# Mutating an antibody Fv against a DUF6898 protein

The starting design is an antibody Fv that lies across a helix and the neighbouring strands of its target, a DUF6898 domain-containing protein from Rhodospirillaceae. Every structure here is predicted, and every verdict on binding is computed from those structures, not measured.

Target sequence: MARHQDPQPDTVLFEFVYQGAFVRVSAIDPQTNTEVRMVGDPNLSRESLKAAALRKLIWVMRRDGKLR

Starting design: VH: EVQLVESGGGLVKPGGSLRLSCAASGYSFIMGNIHWVRQAPGKGLEWIGYIDPDEDETHYNEKFKTRFTISVDKAKNSAYLQMNSLRAEDTAVYYCTRGDYAHIALDYWGQGTLVTVSS VL: DIQMTQSPSSLSASVGDRVTITCRASEDVDDYLAWYQQKPGKVPKLLIYDASKLQTGVPSRFSGTGSGTDYTLTISSLQPEDVATYFCQQMYSLPFTFGQGTKLEIK

Computed backbone of the complex, before any changes:
């Protein structure tokens, strides 16, 4: 499997689905098709939620040996 | 306030099994990971593994993977560490601790539960 | 496995001293490094995450520096309540290993 640089915030795709007491946040790296999902606090800003989801994406990709 | 409470420790003979519990409260259980860490008396910290309760996904220190199993019961906001084929060197205080993806660190720790493996 | 080596293993210092504890990783851990304090008879407590970021509620006399393989925890002016064992941990790659600890005592 080819190893990649850390995904940059402006290249990562984010989705938000608000479900009352929760917000589901997805982060997708289109270069590797790696997708992570997390449950967040809907009262936090989208920027805070994006930051957390991005960190999960990077951490998961590193855990799985996909990053340099 | 976030709380993690371990239970289930005790005295067990070598070769035996024990299941530890970790009851979580004060946050949405599926928002954080649960890690297990142990500390032998007078020694350092040793990371065992973690579970992402939202994904129901586990990752282990390979040292423990054949003998220890981490699981969750989301309905009870609880995580478990099943320990099999216990040895004297498994004698330790076992902690459950929370990780989140914003702070890539173990930010809340339980009080620990002592496991003693002795003849 | 990434080995985390702390130094010194123990030290004694006086109240008011500047104390430094180092942590060396066998591989680059890209600032995925945390510091924990364990006071005698107590459970570990997070002090620093992301190598240099102070956890909420931790006194500002604690700071973290470093990058790559070399990281340092500094206490700018040692206080009596800082008697503890300090651990670093990398969370860069599995298994998420700890250093062996540094025991800090007051002279």
């Amino acid at each position: 499997m080819a190893r990649h640089q850390d995904p940059q915030p402006d290249t990562v795709l984010f989705e938000f689905v608000y479900q009352g007491a929760f917000v589901r946040v997805s982060a997708i790296d289109p270069q590797t098709n790696t997708e992570v999902r997390m449950v967040g606090d809907p009262n936090l800003s989208r920027e805070s939620l994006k930051a957390a989801a991005l960190r999960k994406l990077i951490w998961v990709m590193r855990r799985d040996g996909k990053l340099r | 306030e976030v709380q993690l409470v371990e239970s289930g420790g005790g005295l067990v003979k070598p070769g035996g099994s024990l299941r530890l519990s970790c009851a979580a409260s004060g946050y949405s259980f599926i928002m954080g990971n649960i890690h297990w860490v142990r500390q032998a008396p007078g020694k350092g910290l040793e990371w065992i593994g973690y579970i992402d309760p939202d994904e129901d996904e586990t990752h282990y220190n390979e040292k423990f993977k054949t003998r220890f199993t981490i699981s969750v019961d989301k309905a009870k906001n609880s995580a478990y560490l099943q320990m099999n084929s216990l040895r004297a060197e498994d004698t330790a205080v076992y902690y459950c601790t929370r990780g989140d993806y914003a702070h890539i660190a173990l930010d809340y720790w339980g009080q620990g539960t002592l496991v003693t493996v002795s003849s | 496995d990434i080995q985390m080596t702390q130094s010194p293993s123990s030290l004694s210092a006086s109240v008011g001293d500047r104390v430094t504890i180092t942590c060396r990783a066998s591989e680059d851990v890209d600032d995925y490094l945390a510091w924990y304090q364990q006071k005698p008879g107590k459970v570990p407590k997070l002090l620093i995450y992301d190598a240099s970021k102070l956890q909420t509620g931790v006194p500002s006399r604690f700071s973290g520096t470093g990058s790559g393989t070399d990281y340092t925890l500094t206490i700018s002016s040692l206080q009596p309540e800082d008697v503890a064992t300090y651990f670093c941990q990398q969370m860069y790659s599995l298994p998420f290993t700890f250093g062996q600890g540094t025991k800090l005592e007051i002279k």

Binder residues carry H: or L: for the heavy or light chain, and target residues have no prefix. Numbering is sequential along each chain.

On the target helix, W59 is surrounded by H:Y50, H:Y101, H:I104 and L:F96. The basic residues around it meet acidic partners: R55 pairs with L:D50, K56 with H:D52 and H:E55, R62 with L:D30, and R63 with H:E57. On the strands, H:I30 and H:M31 cover V39, while H:D54 forms a salt bridge with R24. Each mutant is made from, and compared with, the best design so far, called the baseline.

## L:S93L

L:S93, in CDR-L3, has no consistent contact with the target. With leucine in its place, the prediction is about the same, and the mutation is not kept. The leucine only grazes R62, and the salt bridge from L:D30 to that arginine disappears, so the larger side chain seems to bring no net gain.

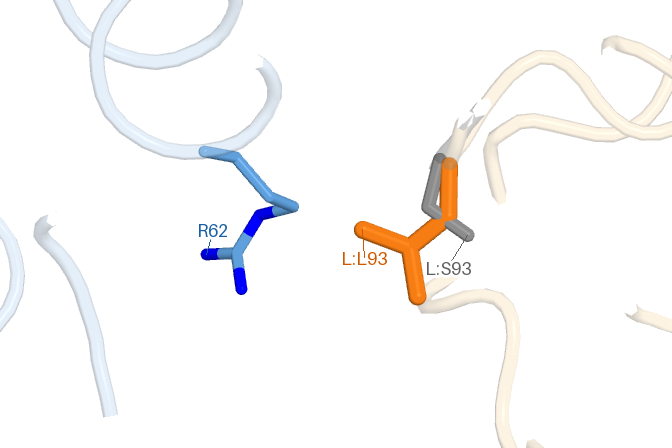
L:S93L beside R62, with the old side chain in gray, the new one in orange and the target in blue. Here and below, any dashes link polar atoms that lie close in one sampled model; the discussion ignores those that don't recur across predictions.

## H:Y50R

Arginine replaces a CDR-H2 tyrosine that rests against W59 and hydrogen-bonds to R63. The mutant comes out level with the baseline, which stands. H:R50 just brushes W59, H:Y101 and H:I104 lose their packing against that ring, and H:H59 loses its packing against R63. L:L94 now reaches W59, which may partly compensate.

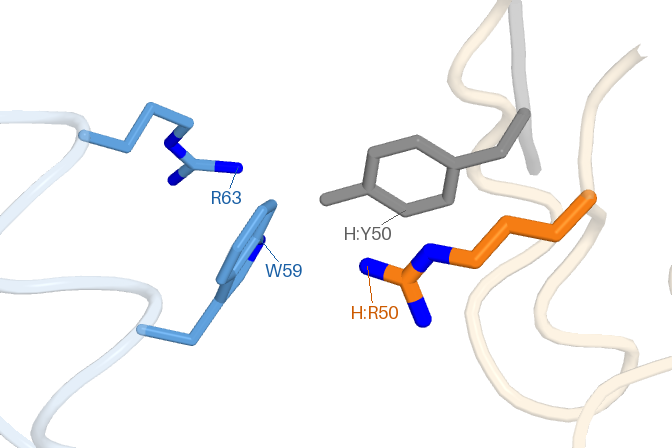
H:Y50R with target residues W59 and R63.

## L:Y92M

L:Y92 in CDR-L3 lies along R62 and hydrogen-bonds to it. Methionine here makes neither a better nor a poorer predicted binder, and tyrosine stays. The new side chain makes only glancing contact with R62 and R63, and H:E57 loses its salt bridge to R63. L:Y32 settles against R62, perhaps standing in for the missing ring.

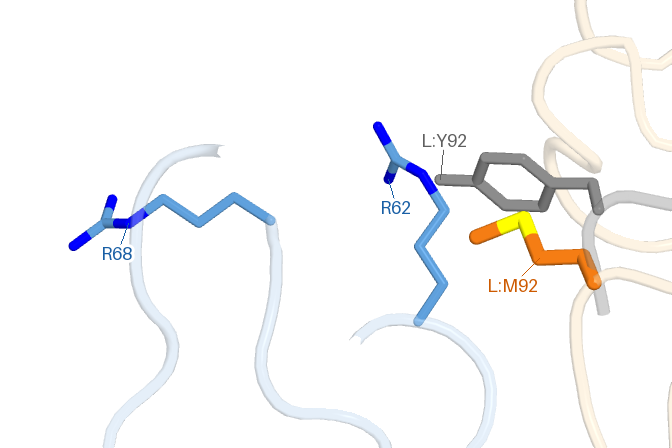
L:Y92M with target residues R62 and R68.

## L:Y92F

Phenylalanine keeps the ring that L:Y92 lays against R62 but lacks its hydroxyl. The prediction hardly moves, so the baseline is unchanged. L:F92 still lies along R62, now joined by L:Y32, while the hydrogen bond is gone. Together with the methionine mutant, this suggests that the bond is dispensable.

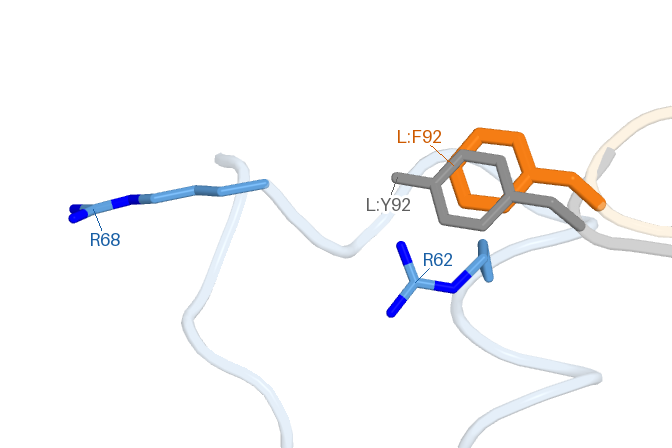
L:Y92F near R62 and R68 of the target.

## H:Y50R, H:D54W and L:L94H

This mutant combines H:Y50R, at the tyrosine touching W59 and R63, with H:D54W, at the acid paired with R24, and L:L94H, at a leucine resting on R63. It comes out far behind in the prediction and is dropped. The complex cannot be modelled reliably, so there are no new contacts to interpret. Since H:Y50R is tolerated alone, the cost probably comes from the other mutations or from the combination.

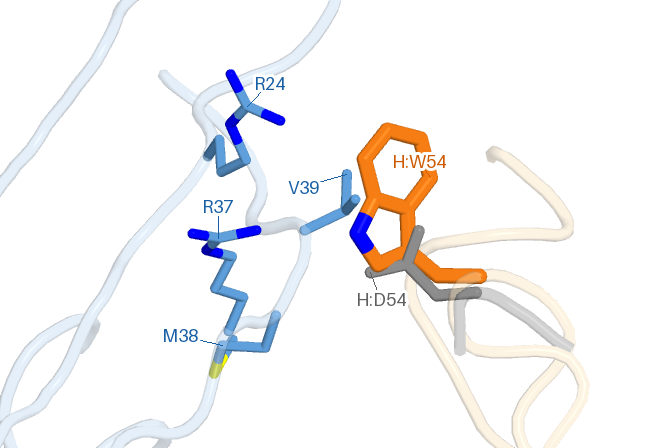
H:D54W with target residues R24, R37, M38 and V39.

## H:N33I, H:Y50P and L:F96L

H:N33I, H:Y50P and L:F96L all alter the surroundings of W59. H:N33 skims that ring, L:F96 lies against it, and H:Y50 contacts both it and R63. The result is a poorer predicted binder, and the baseline stands. Its placement on the target is too uncertain to describe. Removing both aromatic rings may leave W59 poorly enclosed, and proline may distort the binder's strand, but no single mutation can be blamed.

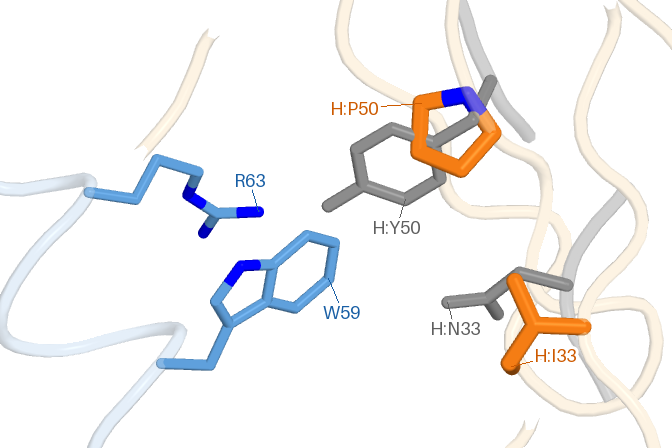
H:Y50P and H:N33I with target residues W59 and R63.

## H:N33L

Here H:N33, the CDR-H1 residue at the edge of W59, becomes leucine. Predicted binding is essentially unchanged, and asparagine is retained. Leucine touches W59 just as lightly, so the added hydrophobicity apparently finds little to bury.

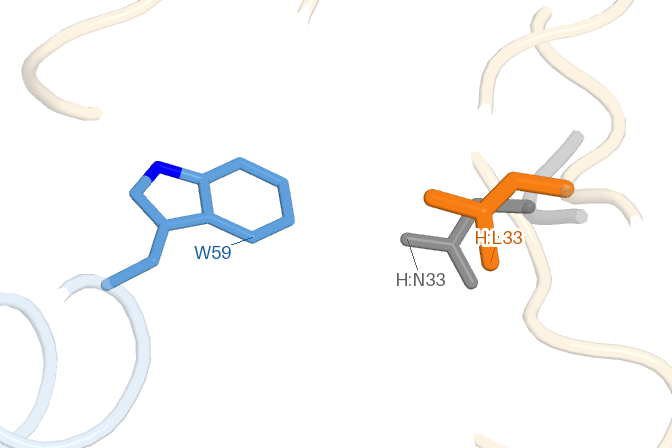
H:N33L beside target residue W59.

## H:F29I

H:F29 in CDR-H1 makes no lasting contact with the target. With isoleucine here, the mutant comes out ahead in the prediction and becomes the baseline. H:I29 makes no lasting contact either, but H:S28 and H:M31 now meet F22, and H:D54 rests against V39. This position usually points into the antibody and supports the loop, so the smaller, branched side chain plausibly lets its neighbours settle onto the target's strands.

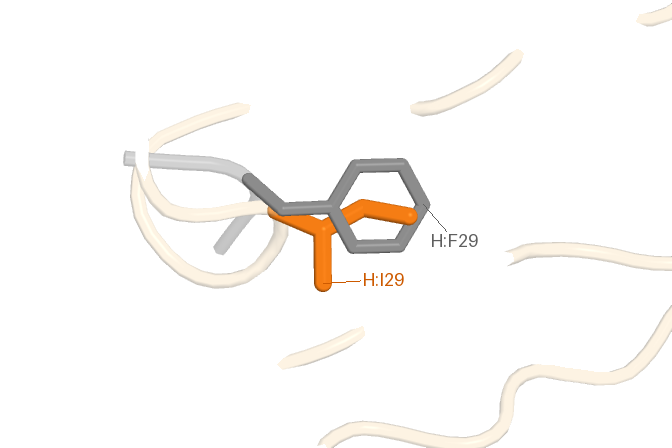
H:F29I, with no target residue near enough to be drawn.

## L:S93L with H:I29 in place

L:S93, still without a regular partner on the target, is again changed to leucine. The mutant ties with the baseline and is not carried forward. This time leucine does lie against R62, but L:Y32 gives up its own contact there. One contact seems simply to replace another.

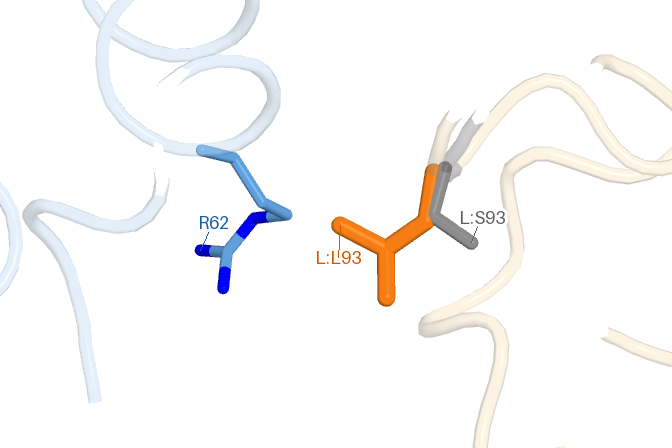
L:S93L next to target residue R62.

## L:M91L

L:M91 in CDR-L3 hydrogen-bonds to W59 through its backbone. Changing it to leucine leaves the prediction about where it was, and methionine stays. The bond survives, as expected for an interaction made by the main chain. H:E55 loses its salt bridge to K56 at no evident cost.

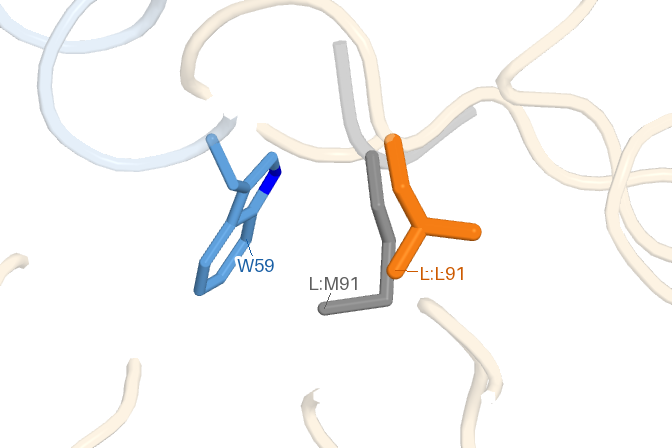
L:M91L with target residue W59.

## H:I30P, H:D54T and L:D50Y

H:I30P changes a residue covering V39, H:D54T removes an acid that pairs with R24 and touches V39, and L:D50Y removes the acid paired with R55. Together they come out neither ahead nor behind, and none is kept. H:P30 still covers V39, H:T54 leans on R37, and L:Y50 lies along R55. The backbone of H:Y101 gains a hydrogen bond to R55, and L:K53 no longer holds its positive charge near that arginine. These gains may offset the lost salt bridges.

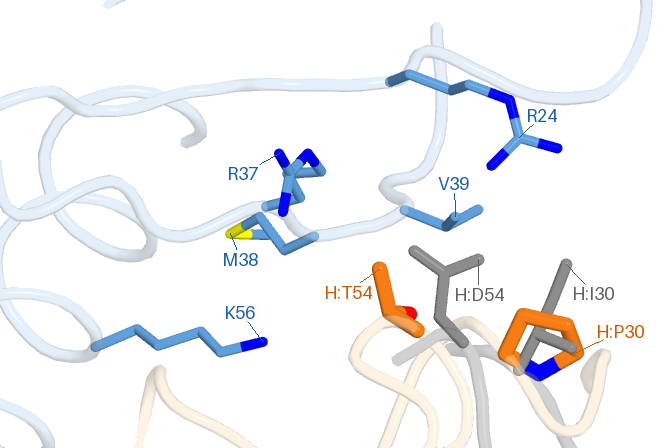
H:D54T and H:I30P with target residues R24, R37, M38, V39 and K56.

## H:Y50D, H:D52E and L:Y32F

H:Y50D replaces the tyrosine at W59 and R63, H:D52E lengthens an acid paired with K56, and L:Y32F takes the hydroxyl from a ring touching W59 and R62. This combination falls behind in the prediction and is set aside. H:D50 has no stable target contact. H:E52 keeps the bridge to K56 while H:E55 loses its own, and L:F32 contacts R55, W59 and R62. A short acid beside W59 is a plausible culprit, given that the longer arginine is tolerated there, but the mutations are not separated.

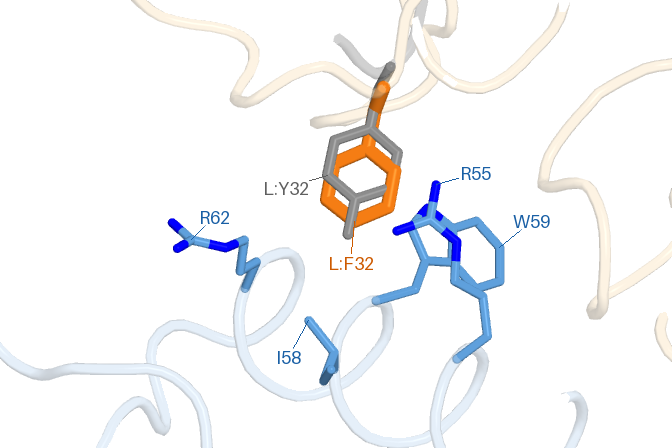
L:Y32F with target residues R55, I58, W59 and R62.

## H:D54E, L:D30L and L:Y92H

H:D54E lengthens the acid at R24 and V39, L:D30L replaces the acid paired with R62, and L:Y92H changes the ring lying on that same arginine. The mutant is a far better predicted binder, and all three mutations enter the baseline.

H:E54 keeps the salt bridge to R24, nestles against R24, R37 and V39, and adds a backbone hydrogen bond with R37. Its extra methylene probably gives it the reach to lie across the strands while still pairing its charge. L:L30 makes nonpolar contact with R62, L:H92 only brushes R62 and R63, and H:E55 loses its bridge to K56. This mutant alone cannot apportion the credit.

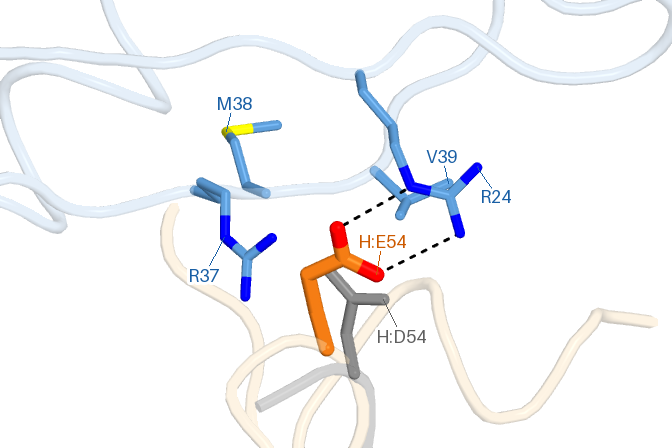
H:D54E with target residues R24, R37, M38 and V39.

## H:E54D

H:E54, which spans R24, R37 and V39, returns to aspartate while the light chain mutations remain. The reversion comes out behind in the prediction, so glutamate stays. Aspartate holds on to R24 and V39 but no longer engages R37. H:E55 regains its bridge to K56, and H:E57 loses its bridge to R63. This isolates a benefit of glutamate, most likely from its length, since the charge is the same. The separate effects of L:D30L and L:Y92H remain unknown.

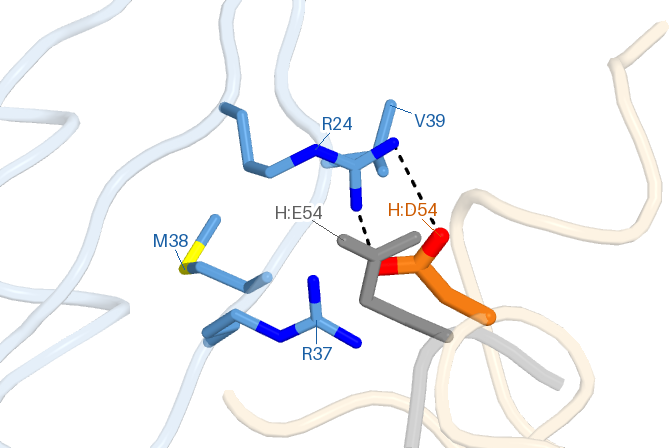
H:E54D beside R24, R37, M38 and V39 of the target.

## L:F96L

In the baseline, L:F96 of CDR-L3 sits against both W59 and R63. Leucine here gives a better predicted binder and is carried forward. L:L96 has no persistent target contact, but L:L94 now meets W59 and L:H92 closes onto R62. Meanwhile L:Y32 leaves W59, and H:Y101 loses a hydrogen bond to K56. A smaller side chain may let CDR-L3 fit the helix more comfortably, though these mixed changes do not fully explain the gain. The same mutation appeared earlier in a poorer triple mutant, which shows why a combination cannot settle the value of its members.

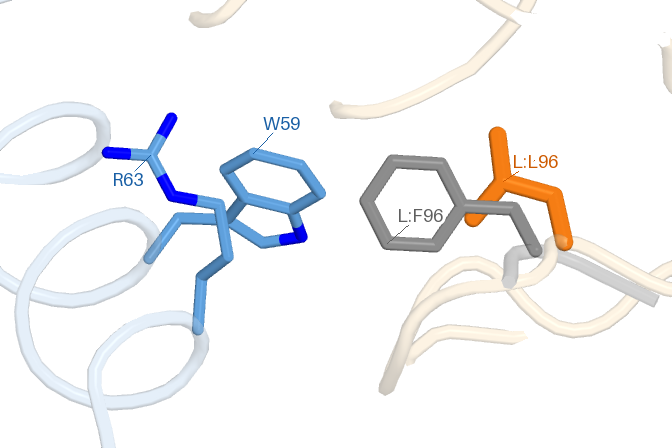
L:F96L with target residues W59 and R63.

## H:H59Y

H:H59 in CDR-H2 lies against R63 and hydrogen-bonds to it. Tyrosine makes no appreciable difference to the prediction, and histidine is retained. The new side chain reproduces both interactions, suggesting that either polar ring can serve.

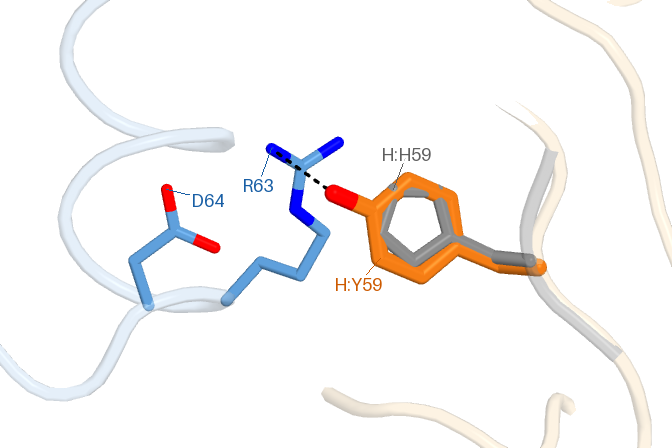
H:H59Y with target residues R63 and D64.

## The resulting design and what the target favors

The best design carries H:F29I, H:D54E, L:D30L, L:Y92H and L:F96L. It is a far better predicted binder than the start, and its interface is modelled with confidence.

Final design: VH: EVQLVESGGGLVKPGGSLRLSCAASGYSIIMGNIHWVRQAPGKGLEWIGYIDPEEDETHYNEKFKTRFTISVDKAKNSAYLQMNSLRAEDTAVYYCTRGDYAHIALDYWGQGTLVTVSS VL: DIQMTQSPSSLSASVGDRVTITCRASEDVLDYLAWYQQKPGKVPKLLIYDASKLQTGVPSRFSGTGSGTDYTLTISSLQPEDVATYFCQQMHSLPLTFGQGTKLEIK

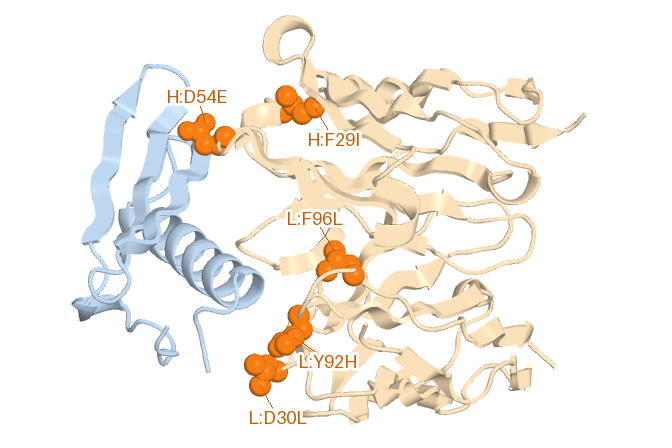
The final complex, with the target in pale blue, the binder in pale orange and the side chains that differ from the start as orange spheres.

The predictions favor a binder that covers both the strands and the helix. On the strands, hydrophobic H:I30 and H:M31 cover F22 and V39, apparently helped by isoleucine behind them at H:29. Glutamate is favored over aspartate at H:54, where it reaches R37 as well as R24.

On the helix, W59 is enclosed by aromatic and aliphatic side chains at H:50, H:101, H:104 and L:94, with leucine preferred to phenylalanine nearby at L:96. Acids at H:52, H:55, H:57 and L:50 meet K56, R63 and R55, and a polar ring at H:59 suits R63. Not every arginine needs an acid, however: R62 is held by L:L30, L:Y32 and L:H92, and adding leucine at L:93 brings no predicted benefit.

The predictions disfavor shortening H:E54, and they disfavor every tested combination that replaces H:Y50 along with other interface residues, even though arginine alone is tolerated there. They lean instead toward keeping W59 enclosed while adjusting side chain length and the residues that support the loops.